# Minibinder substitutions on a helical face of a rubrerythrin-family protein

A tryptophan sits among the arginines, glutamines and small hydrophobic residues of this helical site. The target is a bacterial rubrerythrin diiron-binding domain-containing protein, and the binder is a 65-residue minibinder.

Target sequence: MEAPARSEDAMPATRTSQQWWEETRKEPARLVAWLLDQYRGEATAAGRIEGLRDTYAQGDAKARRILTVIAAQERQHARWVGDLLRARGLEPAVQDKAERYWEQPLAAIQDLESGCAVGAHAERMRLERIEVIASDPEAPEDVRAVFRRILPQERFHERAFRALAGATALEATRGAHELGRTVLGLSP

Starting binder: VSEDVLYQIRDILRVLEETDEVLSMTDAEVVERLKQNPDALEVVRLAQAGDWEAAQALFERLIAQ

Modelled complex:
């Protein structure tokens, strides 16, 4: 049996969001694997955001209200992605997988500002992919429709997190975010 | 009214009215509560019409009050 020398093993260490999407949409198994990852991300994000609210936003009614909205919208996104999985014959489930991206960013959270800065970086990274999918006429129609609904909400999340974080926290957490992106093989 | 829409209605009402009361209401009570909140009703109407950008923009204005 020959050793697997696949083309993906010879690929560059990083790839653009568009290159990633074109590879993913063409292979049903890759699309499903990514939808499972997306579902896990959405389903777990709500609890992390509520934890940030409950731990660091006590006494800050406006921040608490904004974080409550974001968490609710993440749960809504999880329900929509769950529907995409069911349409493909799968029951949505949170996979037990290592949190590779999150290891460094979560360690950087010490207050509301650093938590929101981590959130802002993560939302910016998610927007890079969502914008590609939502604009692709070759995407499966149900997938594109879901991500067109998600897009304005994720733009709000990024803006809101950035505003709550402030410039100092955004800069202080940038290194941890860039380490997480490198672990995922994403270009800056 | 689908189950996803009922979740959306509860989420909008909970945030705009600043109460968790809707989480313990029946589906029928939630729909009736929505009819009594013109701002929330308009957000839901825009979303159901497929204008998710307008729905989100209105929602942002309402939560900023």
């Amino acid at each position: 049996m020959e050793a697997p020398a696949r083309s993906e093993d010879a690929m560059p260490a990083t790839r653009t969001s568009q290159q990633w999407w074109e590879e993913t949409r063409k292979e049903p198994a890759r699309l499903v694997a990514w939808l499972l990852d997306q579902y896990r991300g959405e389903a777990t994000a709500a609890g992390r955001i509520e934890g940030l609210r409950d731990t660091y936003a006590q006494g800050d009614a406006k921040a608490r209200r904004i974080l409550t909205v974001i968490a609710a919208q993440e749960r809504q996104h999880a329900r929509w992605v769950g529907d995409l999985l069911r349409a493909r014959g799968l029951e949505p489930a949170v996979q037990d997988k290592a949190e590779r991206y999150w290891e460094q960013p979560l360690a950087a959270i010490q207050d509301l500002e650093s938590g929101c800065a981590v959130g802002a970086h993560a939302e910016r990274m998610r927007l890079e992919r969502i914008e590609v999918i939502a604009s692709d006429p070759e995407a499966p129609e149900d997938v594109r429709a879901v991500f067109r609904r998600i897009l304005p909400q994720e733009r709000f999340h990024e803006r809101a997190f950035r505003a709550l974080a402030g410039a100092t926290a955004l800069e202080a957490t940038r290194g941890a975010h860039e380490l997480g992106r490198t672990v995922l093989g994403l270009s800056p | 009214v689908s189950e996803d829409v009922l979740y959306q209605i509860r989420d909008i009402l909970r945030v705009l009215e600043e109460t968790d009361e809707v989480l313990s209401m029946t589906d029928a009570e939630v729909v009736e509560r929505l009819k009594q909140n013109p701002d929330a009703l308009e957000v839901v109407r825009l979303a159901q019409a497929g204008d998710w950008e307008a729905a989100q923009a209105l929602f942002e204005r309402l939560i900023a009050q």

All structures and binding outcomes here are computed, and none is backed by experiment. Each mutant is compared with the parent sequence, the best design up to that point.

## 1. L34→A

Binder L34, in helix 3, has no stable contact with the target. Adding L34→A should make binding no different, and the parent sequence stays. Alanine makes no contact either, which probably explains the tolerance, although binder V15 loses its backbone hydrogen bond to target R65.

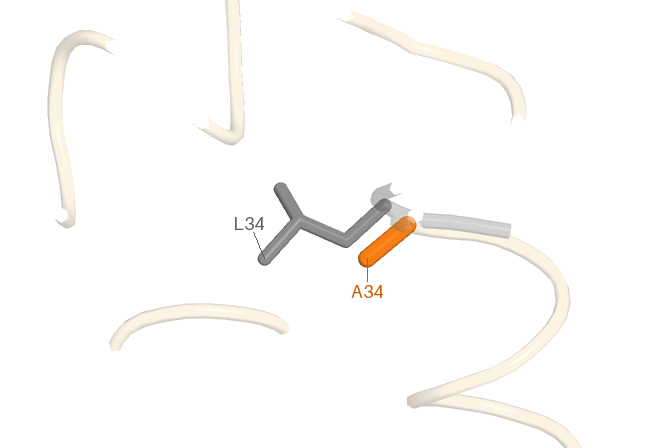
L34→A, with no target residue near enough to draw; close-ups show old side chains in gray, new ones in orange and target residues in blue. These views use one predicted model apiece and draw its polar contacts as dashes; the text counts only contacts that most of the models share.

## 2. L16→W

Binder L16, in helix 1, grazes target R65. In the L16→W mutant, the predicted hold on the target is far weaker, so it is dropped. Tryptophan still only grazes R65, while binder D11, V15 and E18 lose contacts with target A72 and R65. The bulky ring may disturb how helix 1 sits.

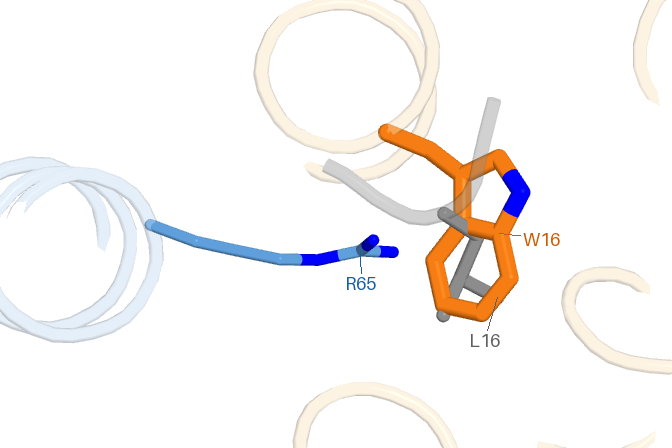
L16→W beside target R65.

## 3. Q8→D and E53→K

Binder Q8 brushes target Q76, and binder E53, in helix 5, brushes target P152. For this mutant, predicted binding strength shrinks sharply, and the pair is discarded. No reliable binding arrangement emerges, so contacts cannot assign blame.

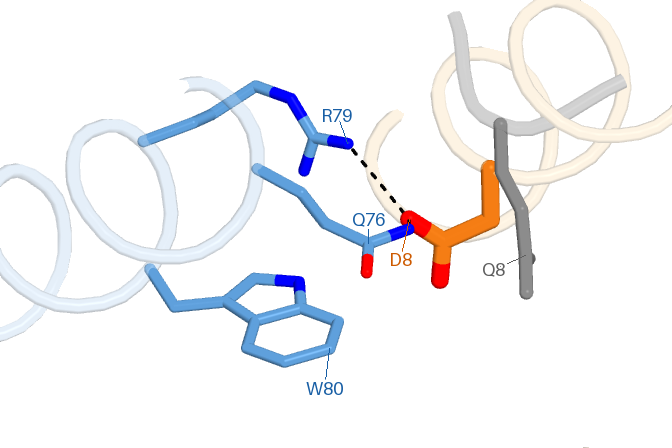
Q8→D with target Q76, R79 and W80.

## 4. D11→E and E18→A

Binder D11 rests against target A72, and binder E18, in a loop, against target R65. My read on this pair is a probable gain in predicted affinity, and it becomes the parent sequence.

E11 stays on A72, while A18 has no lasting contact. Binder Y7 gains a hydrogen bond to the A72 backbone, and the binder E3 backbone gains one to target R79. Binder D4 loses its bond to target W80 and nears the like-charged target D83. Helix 1 may be settling differently, but neither substitution can be credited alone.

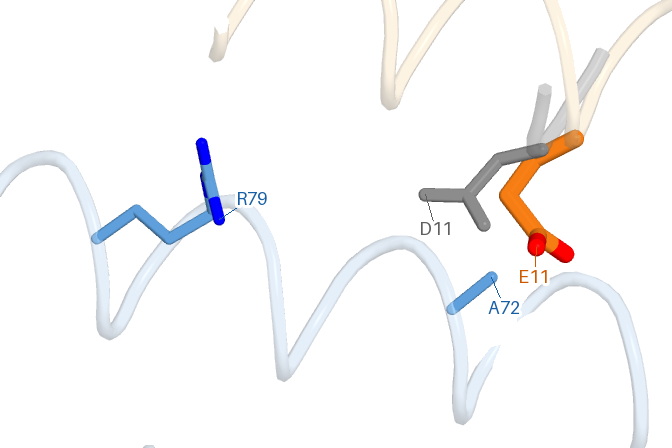
D11→E with target A72 and R79.

## 5. I63→L

Binder I63, in helix 5, lies against target F156, and its backbone hydrogen-bonds to target R65. With I63→L, the predicted hold is essentially unchanged, and the parent sequence stays. Leucine keeps the bond but trades F156 for target V69, plausibly an even hydrophobic exchange. Binder E3 loses its bond to target R79.

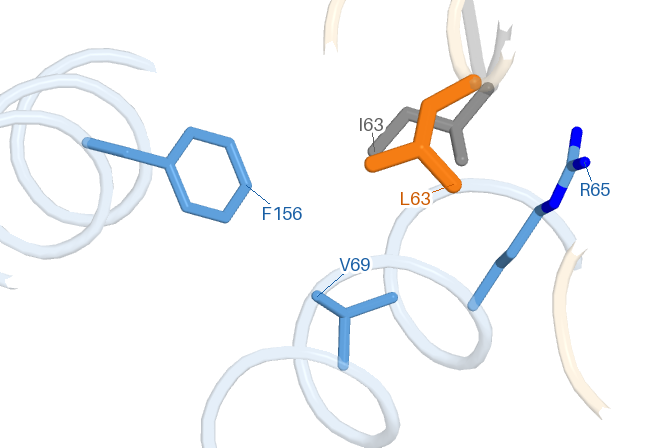
I63→L among target R65, V69 and F156.

## 6. E11→T and I63→L

Binder E11 sits on target A72, and binder I63 contacts target R65 and F156. Engineered into the parent sequence, these substitutions are predicted to tighten binding, and both carry forward.

T11 stays on A72, and L63 lies against target R65 and V69. Binder Y7 trades target R75 for closer contact with A72, while binder D4 hydrogen-bonds to target W80 and, through its backbone, Q76. Since I63→L alone is neutral, threonine probably makes the difference, perhaps together with leucine. A compact, uncharged side chain may suit the methyl group of A72 better than a carboxylate.

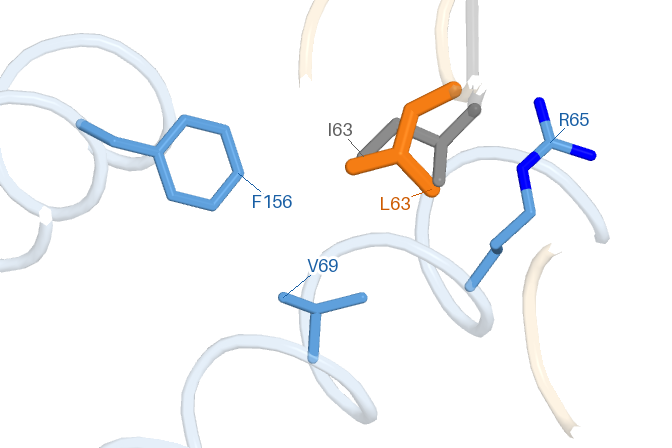
I63→L, here paired with E11→T, among target R65, V69 and F156.

## 7. Y7→W and Q8→D

Binder Y7 nestles against target A72 and Q76 and hydrogen-bonds to the A72 backbone, while binder Q8 brushes Q76. Adding these substitutions should make binding much weaker, so neither is kept.

The binder shifts. W7 lies on target Q76 and R79 without the bond to A72, D8 hydrogen-bonds to Q76, and binder T11 leaves A72. Losing the tyrosine hydroxyl is a plausible cause, but Q8→D also appears in mutant 3 and remains suspect.

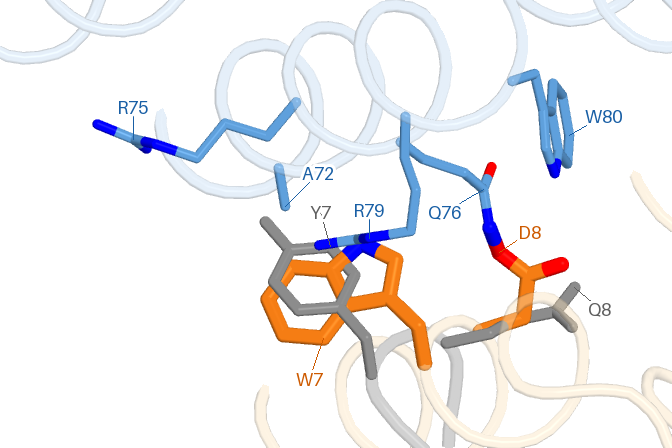
Y7→W and Q8→D near target A72, Q76 and R79.

## 8. Y7→G and R14→K

Binder Y7 contacts target A72 and Q76. Binder R14 leans on target T68, near the like-charged target R53. In this mutant, the modelled hold is far weaker, and the parent sequence stays.

The binder moves again, with G7 making no stable contact and K14 only skimming T68. Removing the ring and hydroxyl probably costs more than the conservative lysine swap, though the two are not separated.

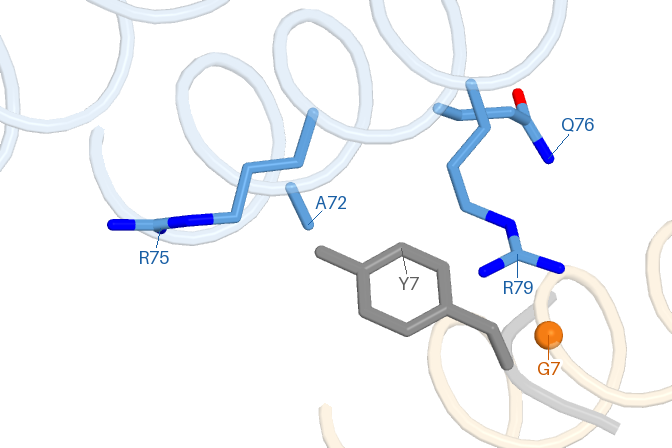
Y7→G with target A72, R75, Q76 and R79.

## 9. W52→L and E53→M

Binder W52, in helix 5, lies against target W80 and R149, and binder E53 brushes target P152. For this mutant, computed binding strength shrinks, and it is set aside. L52 keeps R149 but not W80, M53 only grazes P152, and binder Q56 loses target Q153. Reduced packing may contribute, but either substitution could be responsible.

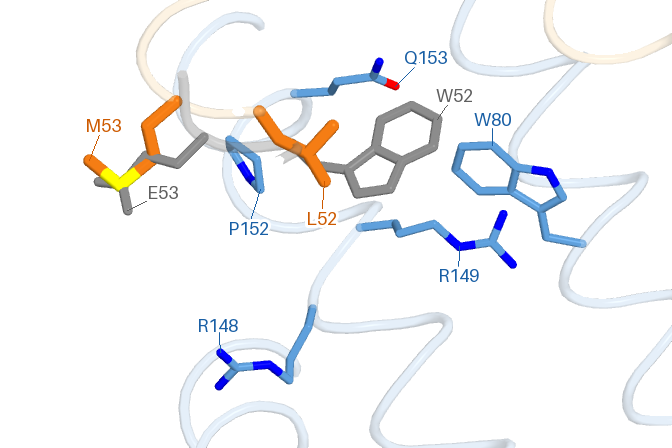
W52→L and E53→M near target W80, R149 and P152.

## 10. Q56→E

Binder Q56 hydrogen-bonds to target Q73 and fits against target P152, Q153 and F156. I read Q56→E as a probable loss in predicted affinity, and glutamine stays.

Glutamate keeps the same contacts. Binder W52 loses target W80, while binder D4 gains contacts, including a salt bridge to target R149. The likely cost is stripping water from a charge beside proline and phenylalanine, where a neutral amide is more comfortable.

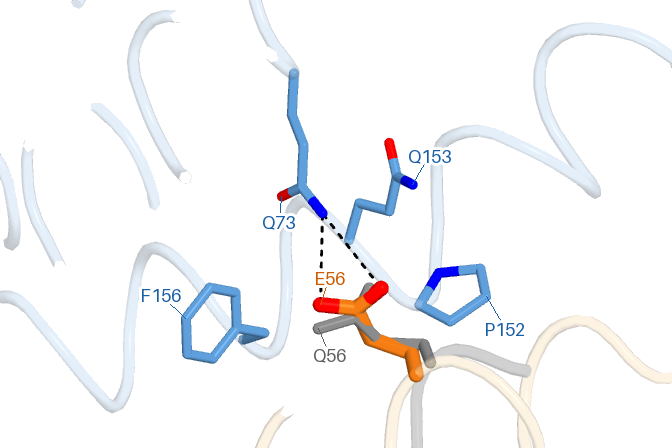
Q56→E among target Q73, P152, Q153 and F156.

## 11. D4→S and E60→R

Binder D4 hydrogen-bonds to target Q76 and W80. Binder E60 lies on target F156 and forms a salt bridge with target R159. With these substitutions, the predicted hold loosens greatly, and both are dropped. No trustworthy complex emerges. Repulsion between the new arginine and R159 is a reasonable guess, though serine may contribute.

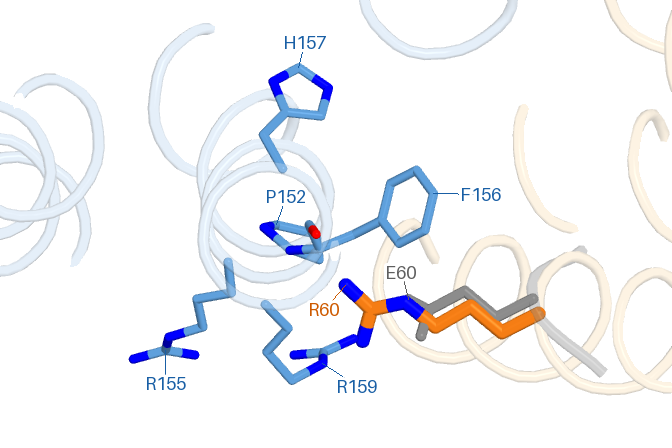
E60→R, laid onto the parent sequence's pose, near target F156 and R159.

## 12. V15→G

Binder V15, in helix 1, presses against target R65 and V69. Introduced into the parent sequence, V15→G tightens predicted binding and carries forward.

The G15 backbone hydrogen-bonds to R65, and binder L63 gains contact with target I66 and F156. Glycine usually destabilizes helices, but removing this side chain may let the binder seat more closely.

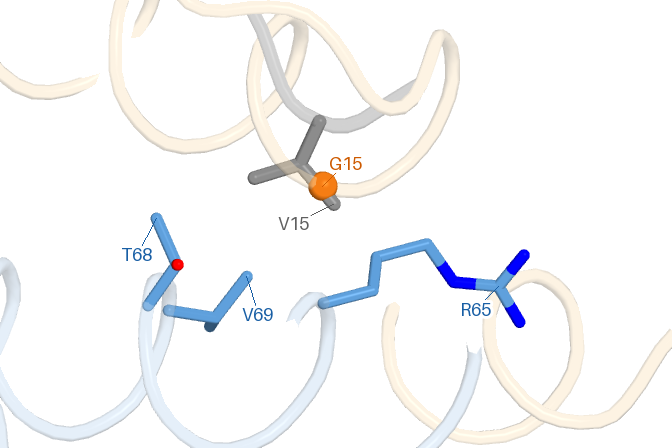
V15→G facing target R65, T68 and V69.

## 13. S24→D and W52→D

Binder S24, in helix 2, has no lasting target contact, while binder W52 lies against target W80 and R149. Adding this pair should leave binding about the same, and the parent sequence stays.

D24 makes no contact, and D52 only skims target R149 and P152. Binder D4 gains a salt bridge to R149 and a hydrogen bond to target Q76, which binder Q8 now also rests against. These gains may offset the missing ring. Tryptophan is apparently dispensable here, so its loss alone may not explain mutant 9.

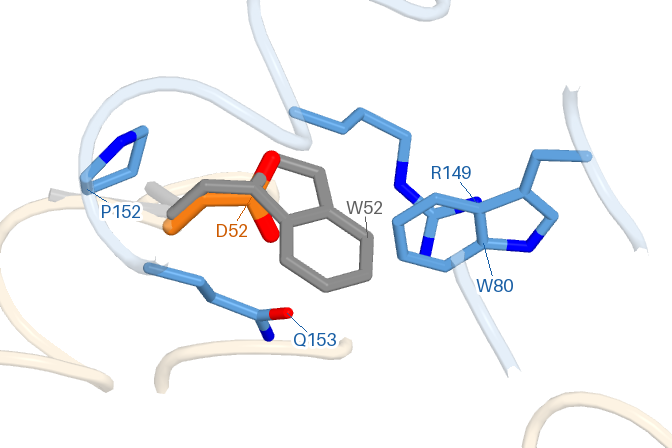
W52→D near target W80, R149 and P152.

## 14. D4→A and A18→S

Binder D4 bonds to target W80 and, through its backbone, Q76. Binder A18 grazes target R65. In this mutant, the predicted hold is about unchanged, so neither substitution is adopted.

A4 keeps only the backbone bond, and S18 still grazes R65. The aspartate side chain seems to matter little, which points toward E60→R as the trouble in mutant 11.

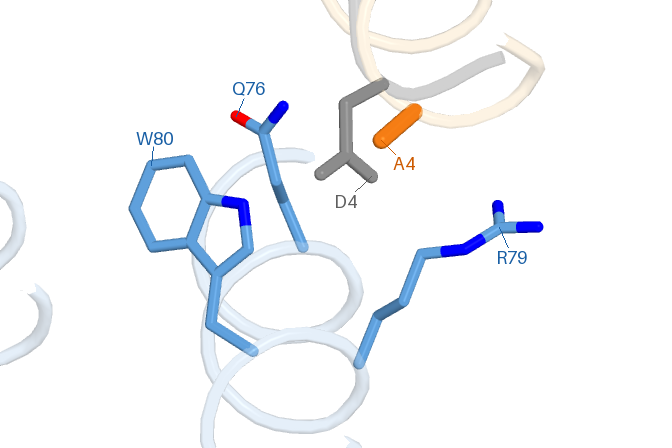
D4→A with target Q76, R79 and W80.

## 15. A18→W

Binder A18 sits in its loop, just brushing target R65. For A18→W, predicted binding strength persists, and alanine stays. Tryptophan lies against R65, but a contact with a flexible arginine at the interface edge may be worth little.

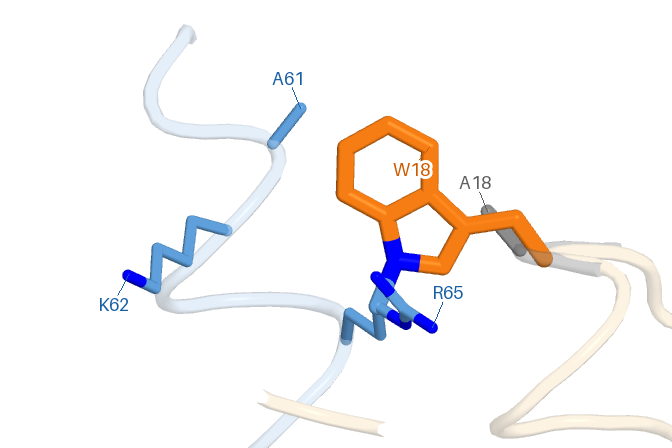
A18→W near target A61, K62 and R65.

## What the target wants

The best design is mutant 12, which differs from the start by D11→T, V15→G, E18→A and I63→L. Its modelled interface is high in confidence, and its predicted binding is far better than the starting binder's.

Final binder: VSEDVLYQIRTILRGLEATDEVLSMTDAEVVERLKQNPDALEVVRLAQAGDWEAAQALFERLLAQ

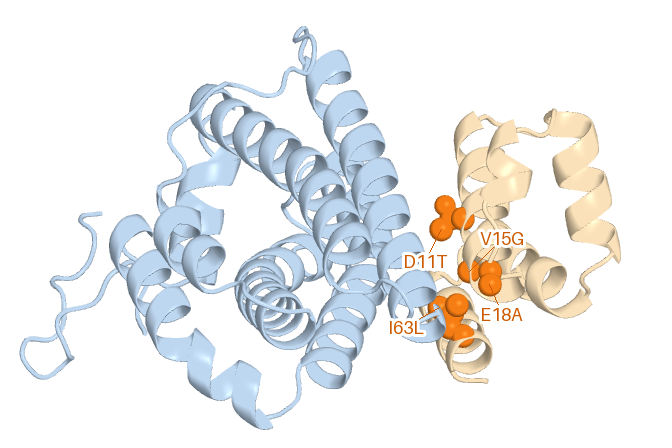
The final complex, with the target pale blue, the binder pale orange and side chains that differ from the start as orange spheres.

Binder helices 1 and 5 carry the interface. On helix 1, the predictions favor tyrosine at position 7, bonding to the target A72 backbone, and a compact, neutral threonine at 11 against the same alanine. At 15, they favor glycine, whose backbone meets target R65.

On helix 5, they favor neutral glutamine at 56 toward target Q73 and F156, and an acid at 60 opposite target R159. Leucine or isoleucine at 63 meets the target's hydrophobic patch of I66, V69 and F156. Binder F59 also covers V69 but is never varied.

Binder positions 4, 18, 24 and 34 appear tolerant, and the evidence at 52 is mixed. The predictions argue against tryptophan at 16 and glutamate at 56. On the less certain evidence of paired substitutions, they also argue against replacing binder Y7, placing aspartate at 8 or reversing the charge at 60.